Edits to a helical minibinder against a Corynebacterium carrier domain

The most distinctive residue of this site is a serine at the head of a target helix; in carrier domains, a conserved serine in this position typically holds the phosphopantetheine arm. The target is a carrier domain-containing protein from Corynebacterium, and the sequence shown may be one domain of it. The binder is a 64-residue helical minibinder.

Target sequence: MANDLTAQLQAHFSSGPAEESTSSAGDTYGELCQLIESVTGVNADDIERDKALADVDLRSLTMIELTVKAEEKFKVRLDEETVLGFSTVGDFVQYVEDHQ
Starting binder sequence: NSSHLSKKEKIEIAEELISSIISEAMKLIKLAMKLGGERGRRLIKWIIGETIRLIAMIIEAVNN

Modelled complex:
Amino acid sequence: MANDLTAQLQAHFSSGPAEESTSSAGDTYGELCQLIESVTGVNADDIERDKALADVDLRSLTMIELTVKAEEKFKVRLDEETVLGFSTVGDFVQYVEDHQ
Amino acid sequence: NSSHLSKKEKIEIAEELISSIISEAMKLIKLAMKLGGERGRRLIKWIIGETIRLIAMIIEAVNN
């Protein structure tokens, strides 16, 4: 009887009961990271939710290009006022998830 | 800091940067025109505003 199962259960317990707390990676967040990579060239694997949008080379015109692509991909409306209010990659992801 | 560049060299670099910005802005305006409607118009306004801001920053850098 291996104690490795106990350690895995403790990890699951700390992350909550059986819901999508482990979220299917590659949802909105993964897709947005791929879009950011396509626009900026920044490696999607280096992007974190808490990362500032300016720190992933999303300035000015590249932010607008990302916005156009994200509206098309996720079927949400992303006005300038809305996008300028985002501070981090996570803010962008949260908005998309909330308005799909 | 470009203190070792002449004013003429700064202007030449600025002209190249501004040309690149305008080229990119025109590409994005083309995409916005394909979207059309109010969404396309809002995007064009945003693109133009950012382009003007970038050019103003470059001109300021040439003069400092």
């Amino acid at each position: 009887m291996a104690n490795d199962l106990t350690a895995q259960l403790q990890a699951h317990f700390s992350s909550g009961p059986a819901e999508e707390s482990t979220s299917s990676a590659g949802d909105t967040y993964g897709e947005l990271c791929q879009l950011i990579e396509s626009v900026t060239g920044v490696n999607a694997d280096d992007i974190e939710r808490d990362k500032a949008l300016a720190d992933v080379d999303l300035r000015s015109l590249t932010m607008i290009e990302l916005t156009v692509k994200a509206e098309e991909k996720f079927k949400v409306r992303l006005d300038e006022e809305t996008v300028l209010g985002f501070s981090t990659v996570g803010d962008f992801v949260q908005y998309v998830e909330d308005h799909q | 800091n470009s203190s070792h560049l002449s004013k003429k060299e700064k202007i030449e670099i600025a002209e190249e940067l501004i040309s690149s910005i305008i080229s990119e802005a025109m590409k994005l305006i083309k995409l916005a025109m394909k979207l059309g409607g109010e969404r396309g118009r809002r995007l064009i306004k945003w693109i133009i505003g950012e382009t003007i801001r970038l050019i103003a920053m470059i001109i300021e850098a040439v003069n400092n």

The serine is target S60. The helix that follows it offers a greasy stripe (L61, I64, V68) edged with acids (E65, E71, E72). A loop with R77, L78 and D79 leads to a second patch, E80, V83 and L84. In the starting binder, E24 and L28 on helix 1 lie against target L61, with E24 uncomfortably near target E65, a like charge. On helix 2, R39 and R42 form salt bridges with target E71 and D79, L43 meets V68, I47 meets I64, and E50 hydrogen-bonds to S60. W46 spans I64, T67, E80 and V83, and L54 covers S60 and L61. No laboratory measurement stands behind what follows: the structures are modelled, and each effect is called from a structure predictor's own score for the interface. Each design is compared with the baseline, the best binder so far.

The first design carries the edit R42H, on binder helix 2. In the model, R42H renders the binder no more or less sticky toward the target, and the baseline stays. R42 forms a salt bridge with target D79, whereas H42 has no steady target contact. Histidine is smaller and mostly uncharged at neutral pH, so this salt bridge probably adds little in the starting pose.

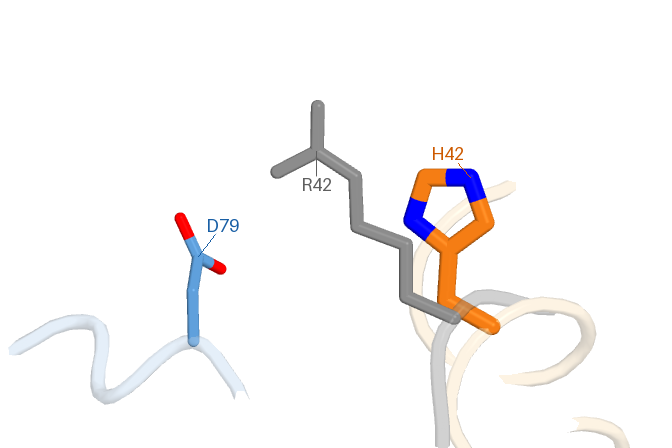
Close-up of R42H near target D79, with the old side chain in gray, the new one in orange and target residues in blue. These views use one predicted model apiece and draw its polar contacts as dashes; some don't hold up in repeat predictions, and the text doesn't count them.

The next design carries R39G, near the start of helix 2. Predicted binding with R39G worsens, and the edit is dropped. The salt bridge from R39 to target E71 disappears, and G39 only grazes R77. Nearby, L35 gains contact with E72, W46 with L84 and E50 with L61, which evidently does not compensate. Glycine has no side chain and leaves the backbone more flexible, so lost charge pairing or lost stiffness may be to blame.

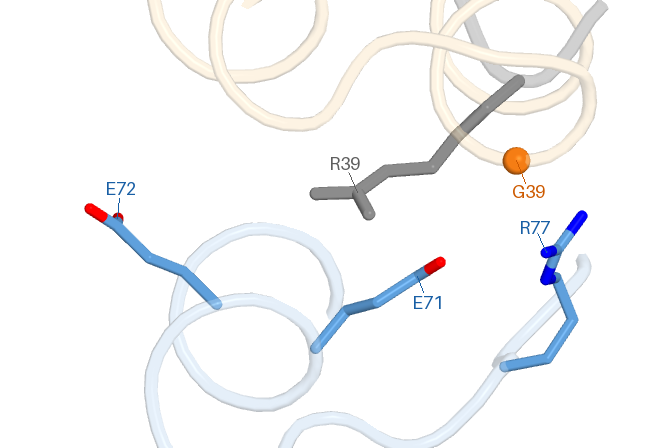
Close-up of R39G with target E71, E72 and R77.

The next design combines I21D and E24F on helix 1 with R39Y and I47W on helix 2. When you put these four edits into the binder, predicted affinity for the target falls sharply, and the baseline is unchanged. Before the edits, I21 touches L61 lightly, E24 lies on L61 near E65, R39 pairs with E71, and I47 rests on I64. Afterward the model settles on no reliable placement, so the new contacts cannot be read. An acid at 21, facing greasy L61, is one plausible problem, but the four edits cannot be separated.

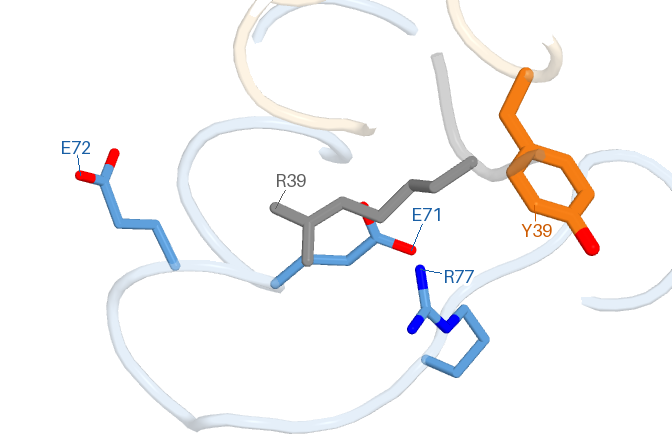
Close-up of R39Y, laid onto the earlier design's pose, with target E71, E72 and R77.

The next design changes four helix 2 residues: R39H, R42E, L43M and W46D. In the model, this set renders the binder far less sticky toward the target, and none of it is kept. The baseline has salt bridges from R39 to E71 and R42 to D79, L43 against V68, and W46 across I64, T67, E80 and V83 with a hydrogen bond to E80. The edited binder has no dependable pose. E42 and D46 add negative charge facing an acidic stretch of target, which probably hurts, though no single edit can be blamed.

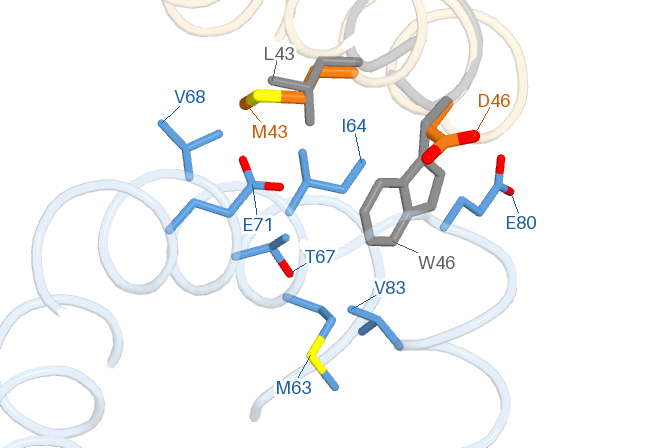
Close-up of W46D and L43M, laid onto the earlier design's pose, with target residues including I64, V68, E80 and V83.

The next design carries S23N on helix 1. Predicted binding with S23N holds, and the baseline stays. Neither S23 nor N23 has a steady target contact. Elsewhere W46 reaches L84, and E50 no longer sits close to the like charge of E80. Swapping one small, uncharged polar residue for another away from the target would be expected to matter little.

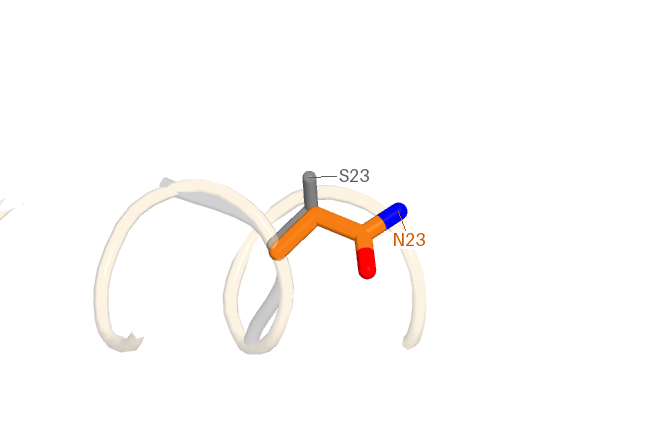
Close-up of S23N, with the old binder laid onto the new pose and no target residue close enough to be drawn.

The next design combines four helix 1 edits: E16K, E24Q, K27R and L28I. When you put them into the binder, predicted affinity for the target rises, and all four enter the baseline. K16, like E16, has no steady target contact. Q24 keeps its place on L61 but trades a like-charge clash with E65 for a hydrogen bond to it. R27 forms a salt bridge with E65, where K27 had no steady contact, and I28 keeps the L61 and E65 contacts of L28. Relieving and balancing the charge at E65 is a likely reason, but the edits arrived together and their shares are unknown.

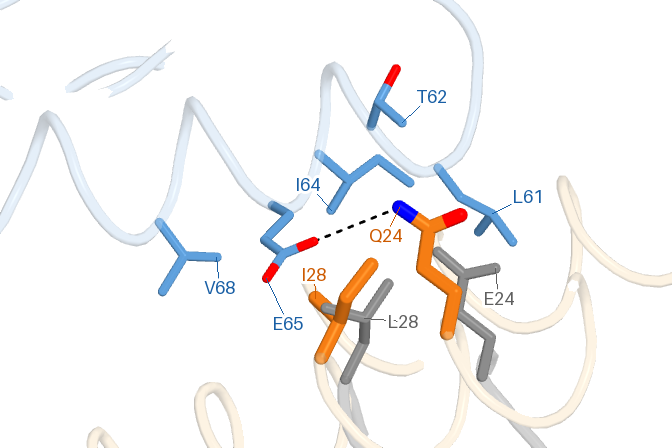
Close-up of L28I and E24Q with target L61, T62, I64, E65 and V68.

The next design carries I47L, in the middle of helix 2. In the model, I47L renders the binder much stickier toward the target, and L47 joins the baseline. Both side chains rest on I64, so the direct contact hardly changes. The gains are on helix 1, where A32 now meets V68 and L35 meets E71 and E72. Leucine is the same size as isoleucine but branches farther from the backbone, which may let the two helices settle better on the target.

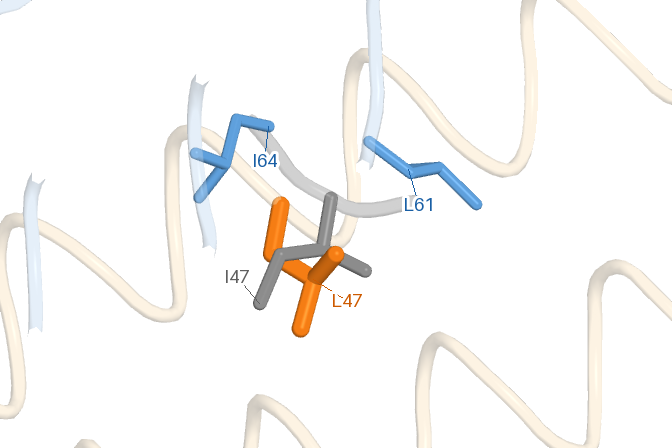
Close-up of I47L with target L61 and I64.

The next design carries L31K on helix 1. Predicted binding with L31K worsens, and L31 is retained. L31 lies against V68 and K69; K31 loses V68 and stays beside K69, which has the same charge. Exchanging a greasy contact for a repulsive one is a plausible cause.

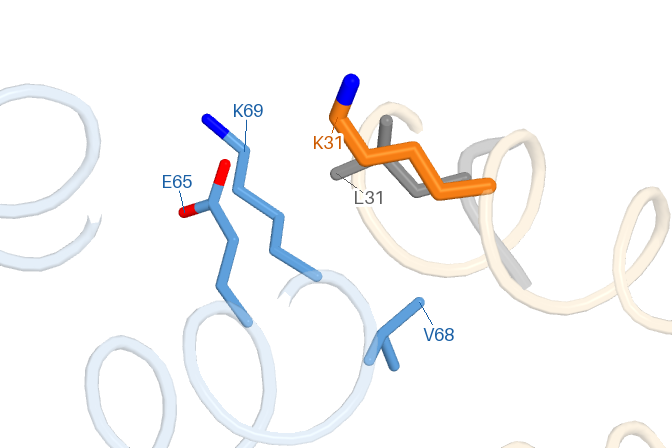
Close-up of L31K with target E65, V68 and K69.

The next design carries S20E on helix 1. When you put S20E into the binder, predicted affinity for the target holds, and the baseline stays. Neither side chain makes a steady target contact, so even a new negative charge seems to go unnoticed here.

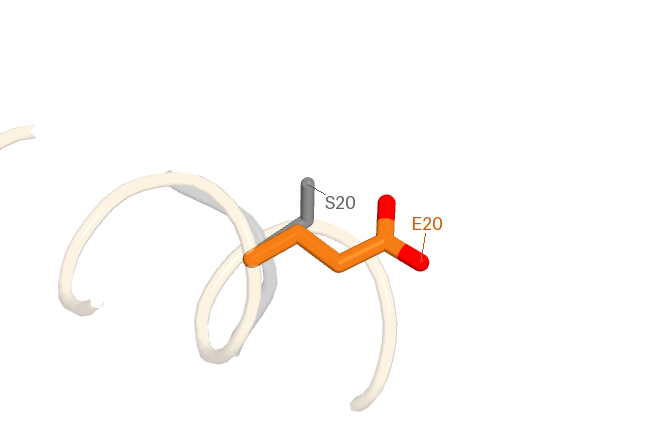
Close-up of S20E, with no target residue close enough to be drawn.

The next design carries L47F, at the helix 2 position facing I64. In the model, L47F renders the binder far less sticky toward the target, and L47 stays. The leucine's contact with I64 gives way to a pose too uncertain to interpret. Phenylalanine is bulkier and flat, so it may simply not fit the space.

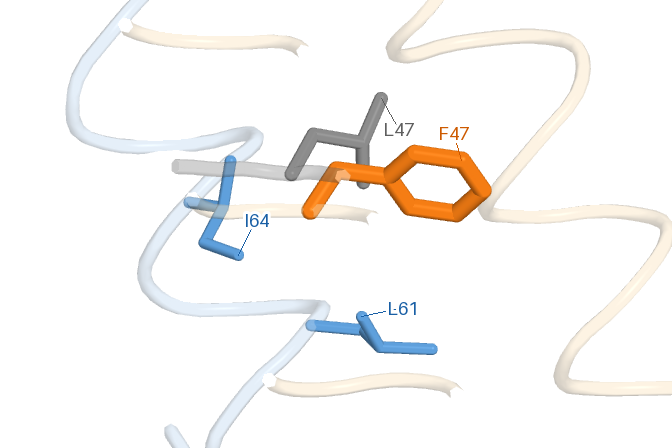
Close-up of L47F with target L61 and I64.

The next design carries L35N, near the end of helix 1. Predicted binding with L35N worsens, and the baseline keeps L35. L35 lies along E71 and E72, presumably against the carbon portions of those side chains; N35 makes only slight contact with V68. I28 gains I64, but A32 loses V68. Asparagine is shorter and polar, so less greasy surface is probably buried.

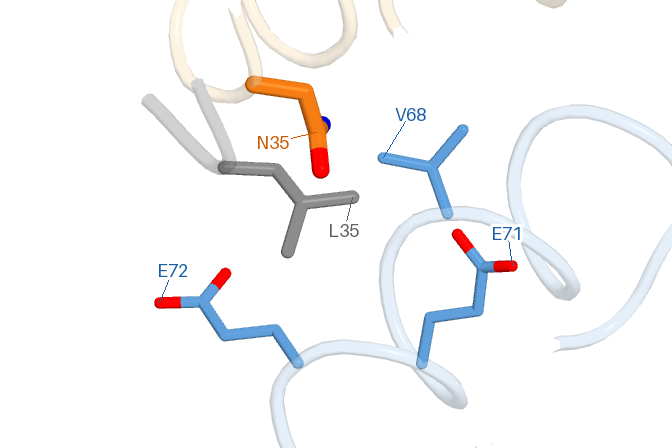
Close-up of L35N with target V68, E71 and E72.

The next design carries L43E on helix 2. When you put L43E into the binder, predicted affinity for the target falls sharply, and L43 stays. L43 sits against V68; with E43, the binder's placement is no longer trustworthy. A charged side chain is a poor partner for greasy V68, which likely explains the loss.

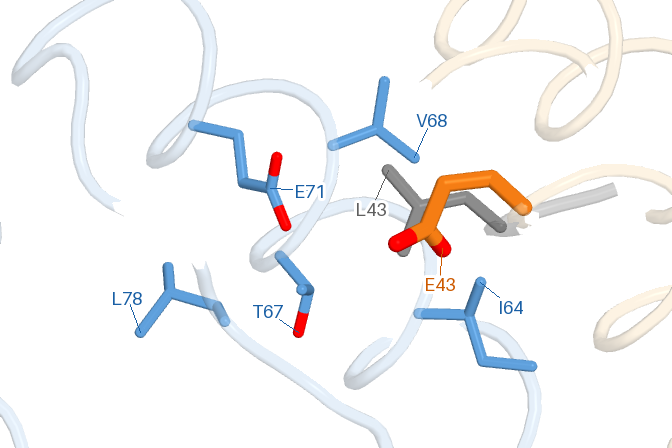
Close-up of L43E, laid onto the earlier design's pose, with target residues including I64, V68 and E71.

The next design carries E50Q on helix 2. In the model, E50Q renders the binder far less sticky toward the target, and E50 is kept. Q50 still hydrogen-bonds to S60 and touches I64, but it gives up the packing against S60 and L61. R39 now leans on E71, and L47 gains L61. The negative charge may matter, yet these contacts do not explain so large a drop.

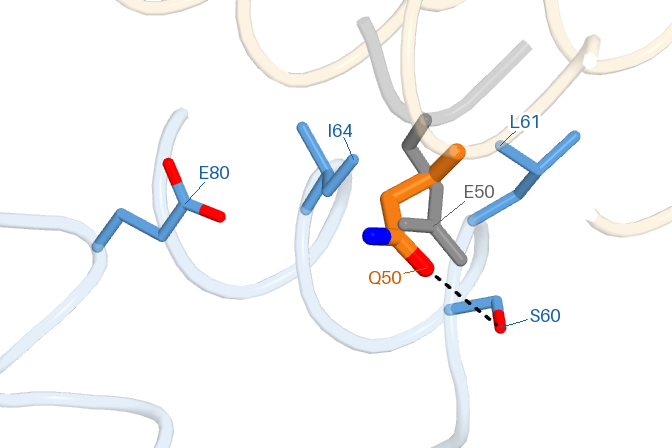
Close-up of E50Q with target S60, L61, I64 and E80.

The next design carries R39P, near the start of helix 2. Predicted binding with R39P improves, and P39 enters the baseline. By this stage R39 only brushes E71 and K75, without the salt bridge seen in the starting binder, and P39 still brushes E71. Next to it, E38 forms a salt bridge with R77, and R42 packs against D79. Proline is rigid, so it may steady the start of the helix, at little cost in direct contact.

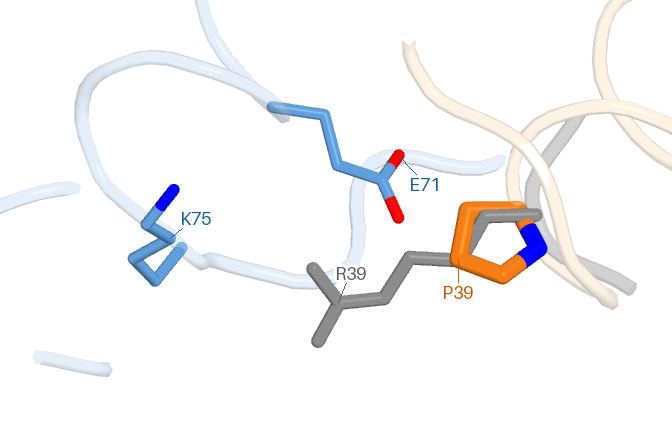
Close-up of R39P with target E71 and K75.

The next design carries L35I on helix 1. When you put L35I into the binder, predicted affinity for the target falls sharply, and L35 stays. I35 keeps E71 and E72 and even adds V68. The losses are at its neighbors: L31 leaves E65, and R42 loses its hydrogen bond to the backbone of L78. Isoleucine's branch lies closer to the backbone, so a change of shape may disturb the packing around it.

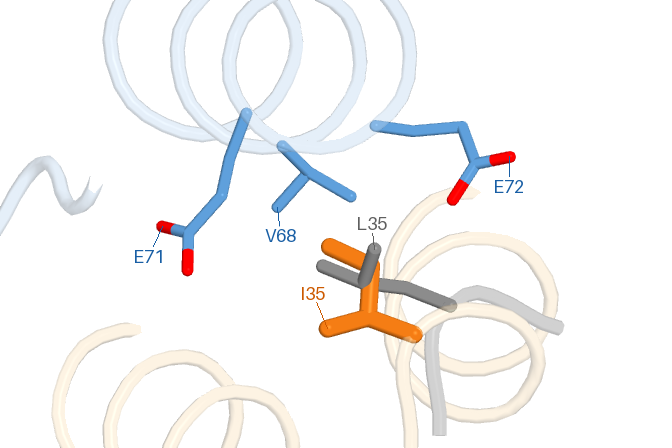
Close-up of L35I with target V68, E71 and E72.

The next design carries R42W on helix 2. In the model, R42W renders the binder far less sticky toward the target, and R42 stays. In this baseline R42 does more than at the start: it forms a salt bridge with E71, packs on R77 and D79 despite the like charge of R77, and hydrogen-bonds to the backbone of L78. With W42, no pose can be relied on. Tryptophan is large and uncharged, so it cannot replace the pairing with E71.

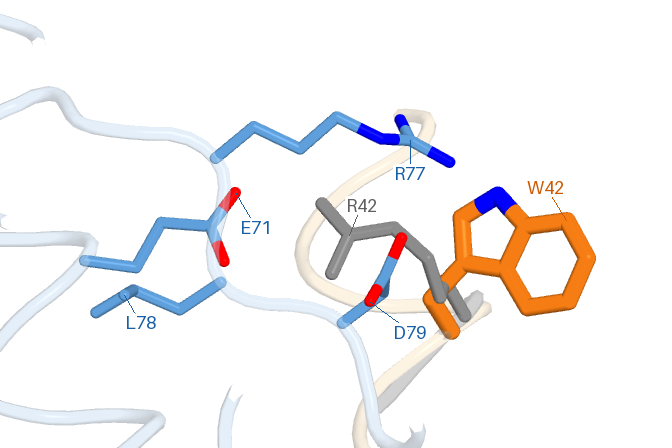
Close-up of R42W, laid onto the earlier design's pose, with target E71, R77, L78 and D79.

The best design overall is the baseline with P39. It differs from the starting binder by E16K, E24Q, K27R, L28I, R39P and I47L, and it is predicted to bind far better, in a confidently modelled pose.

Final binder sequence: NSSHLSKKEKIEIAEKLISSIISQAMRIIKLAMKLGGEPGRRLIKWLIGETIRLIAMIIEAVNN

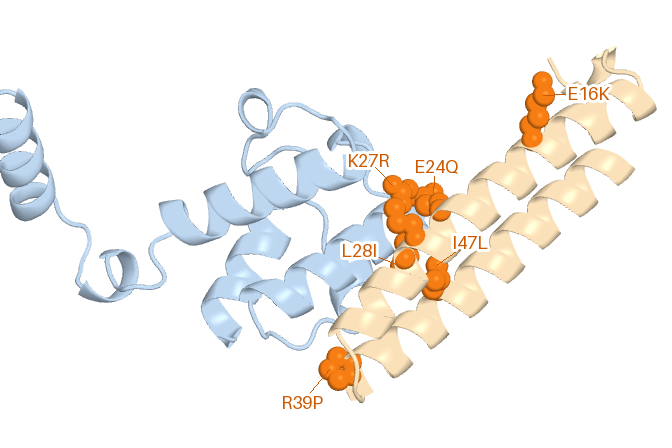
The whole final complex, target in pale blue and binder in pale orange, with side chains that differ from the start as orange spheres.

The predictions favor a binder that lays two greasy helices along the target's L61, I64 and V68 and meets the surrounding charges with matching ones. Position 47, facing I64, favors leucine: isoleucine is weaker, phenylalanine far worse, and tryptophan fails only within a group. Position 35, beside E71 and E72, also favors leucine over asparagine or isoleucine, so shape counts as well as greasiness. Position 43 needs a greasy residue against V68, not an acid, and position 31 favors leucine over lysine next to K69. Position 50 favors glutamate over glutamine near S60, for reasons the contacts leave open. Position 42 favors arginine over tryptophan once it reaches E71 and the L78 backbone, although histidine costs nothing in the starting pose. Position 39 favors proline over arginine in the later baseline, while glycine is worse than arginine in the starting one. Near E65, glutamine at 24 and arginine at 27 look sensible, but they were tested only together with other edits. W46 makes the broadest contact and is best left alone, though its loss was never tested by itself. Positions 20 and 23 face no target residue and tolerate the changes tried. Above all, avoid adding acids opposite the target's acidic or greasy surfaces, and avoid bulky aromatics at 42 and 47.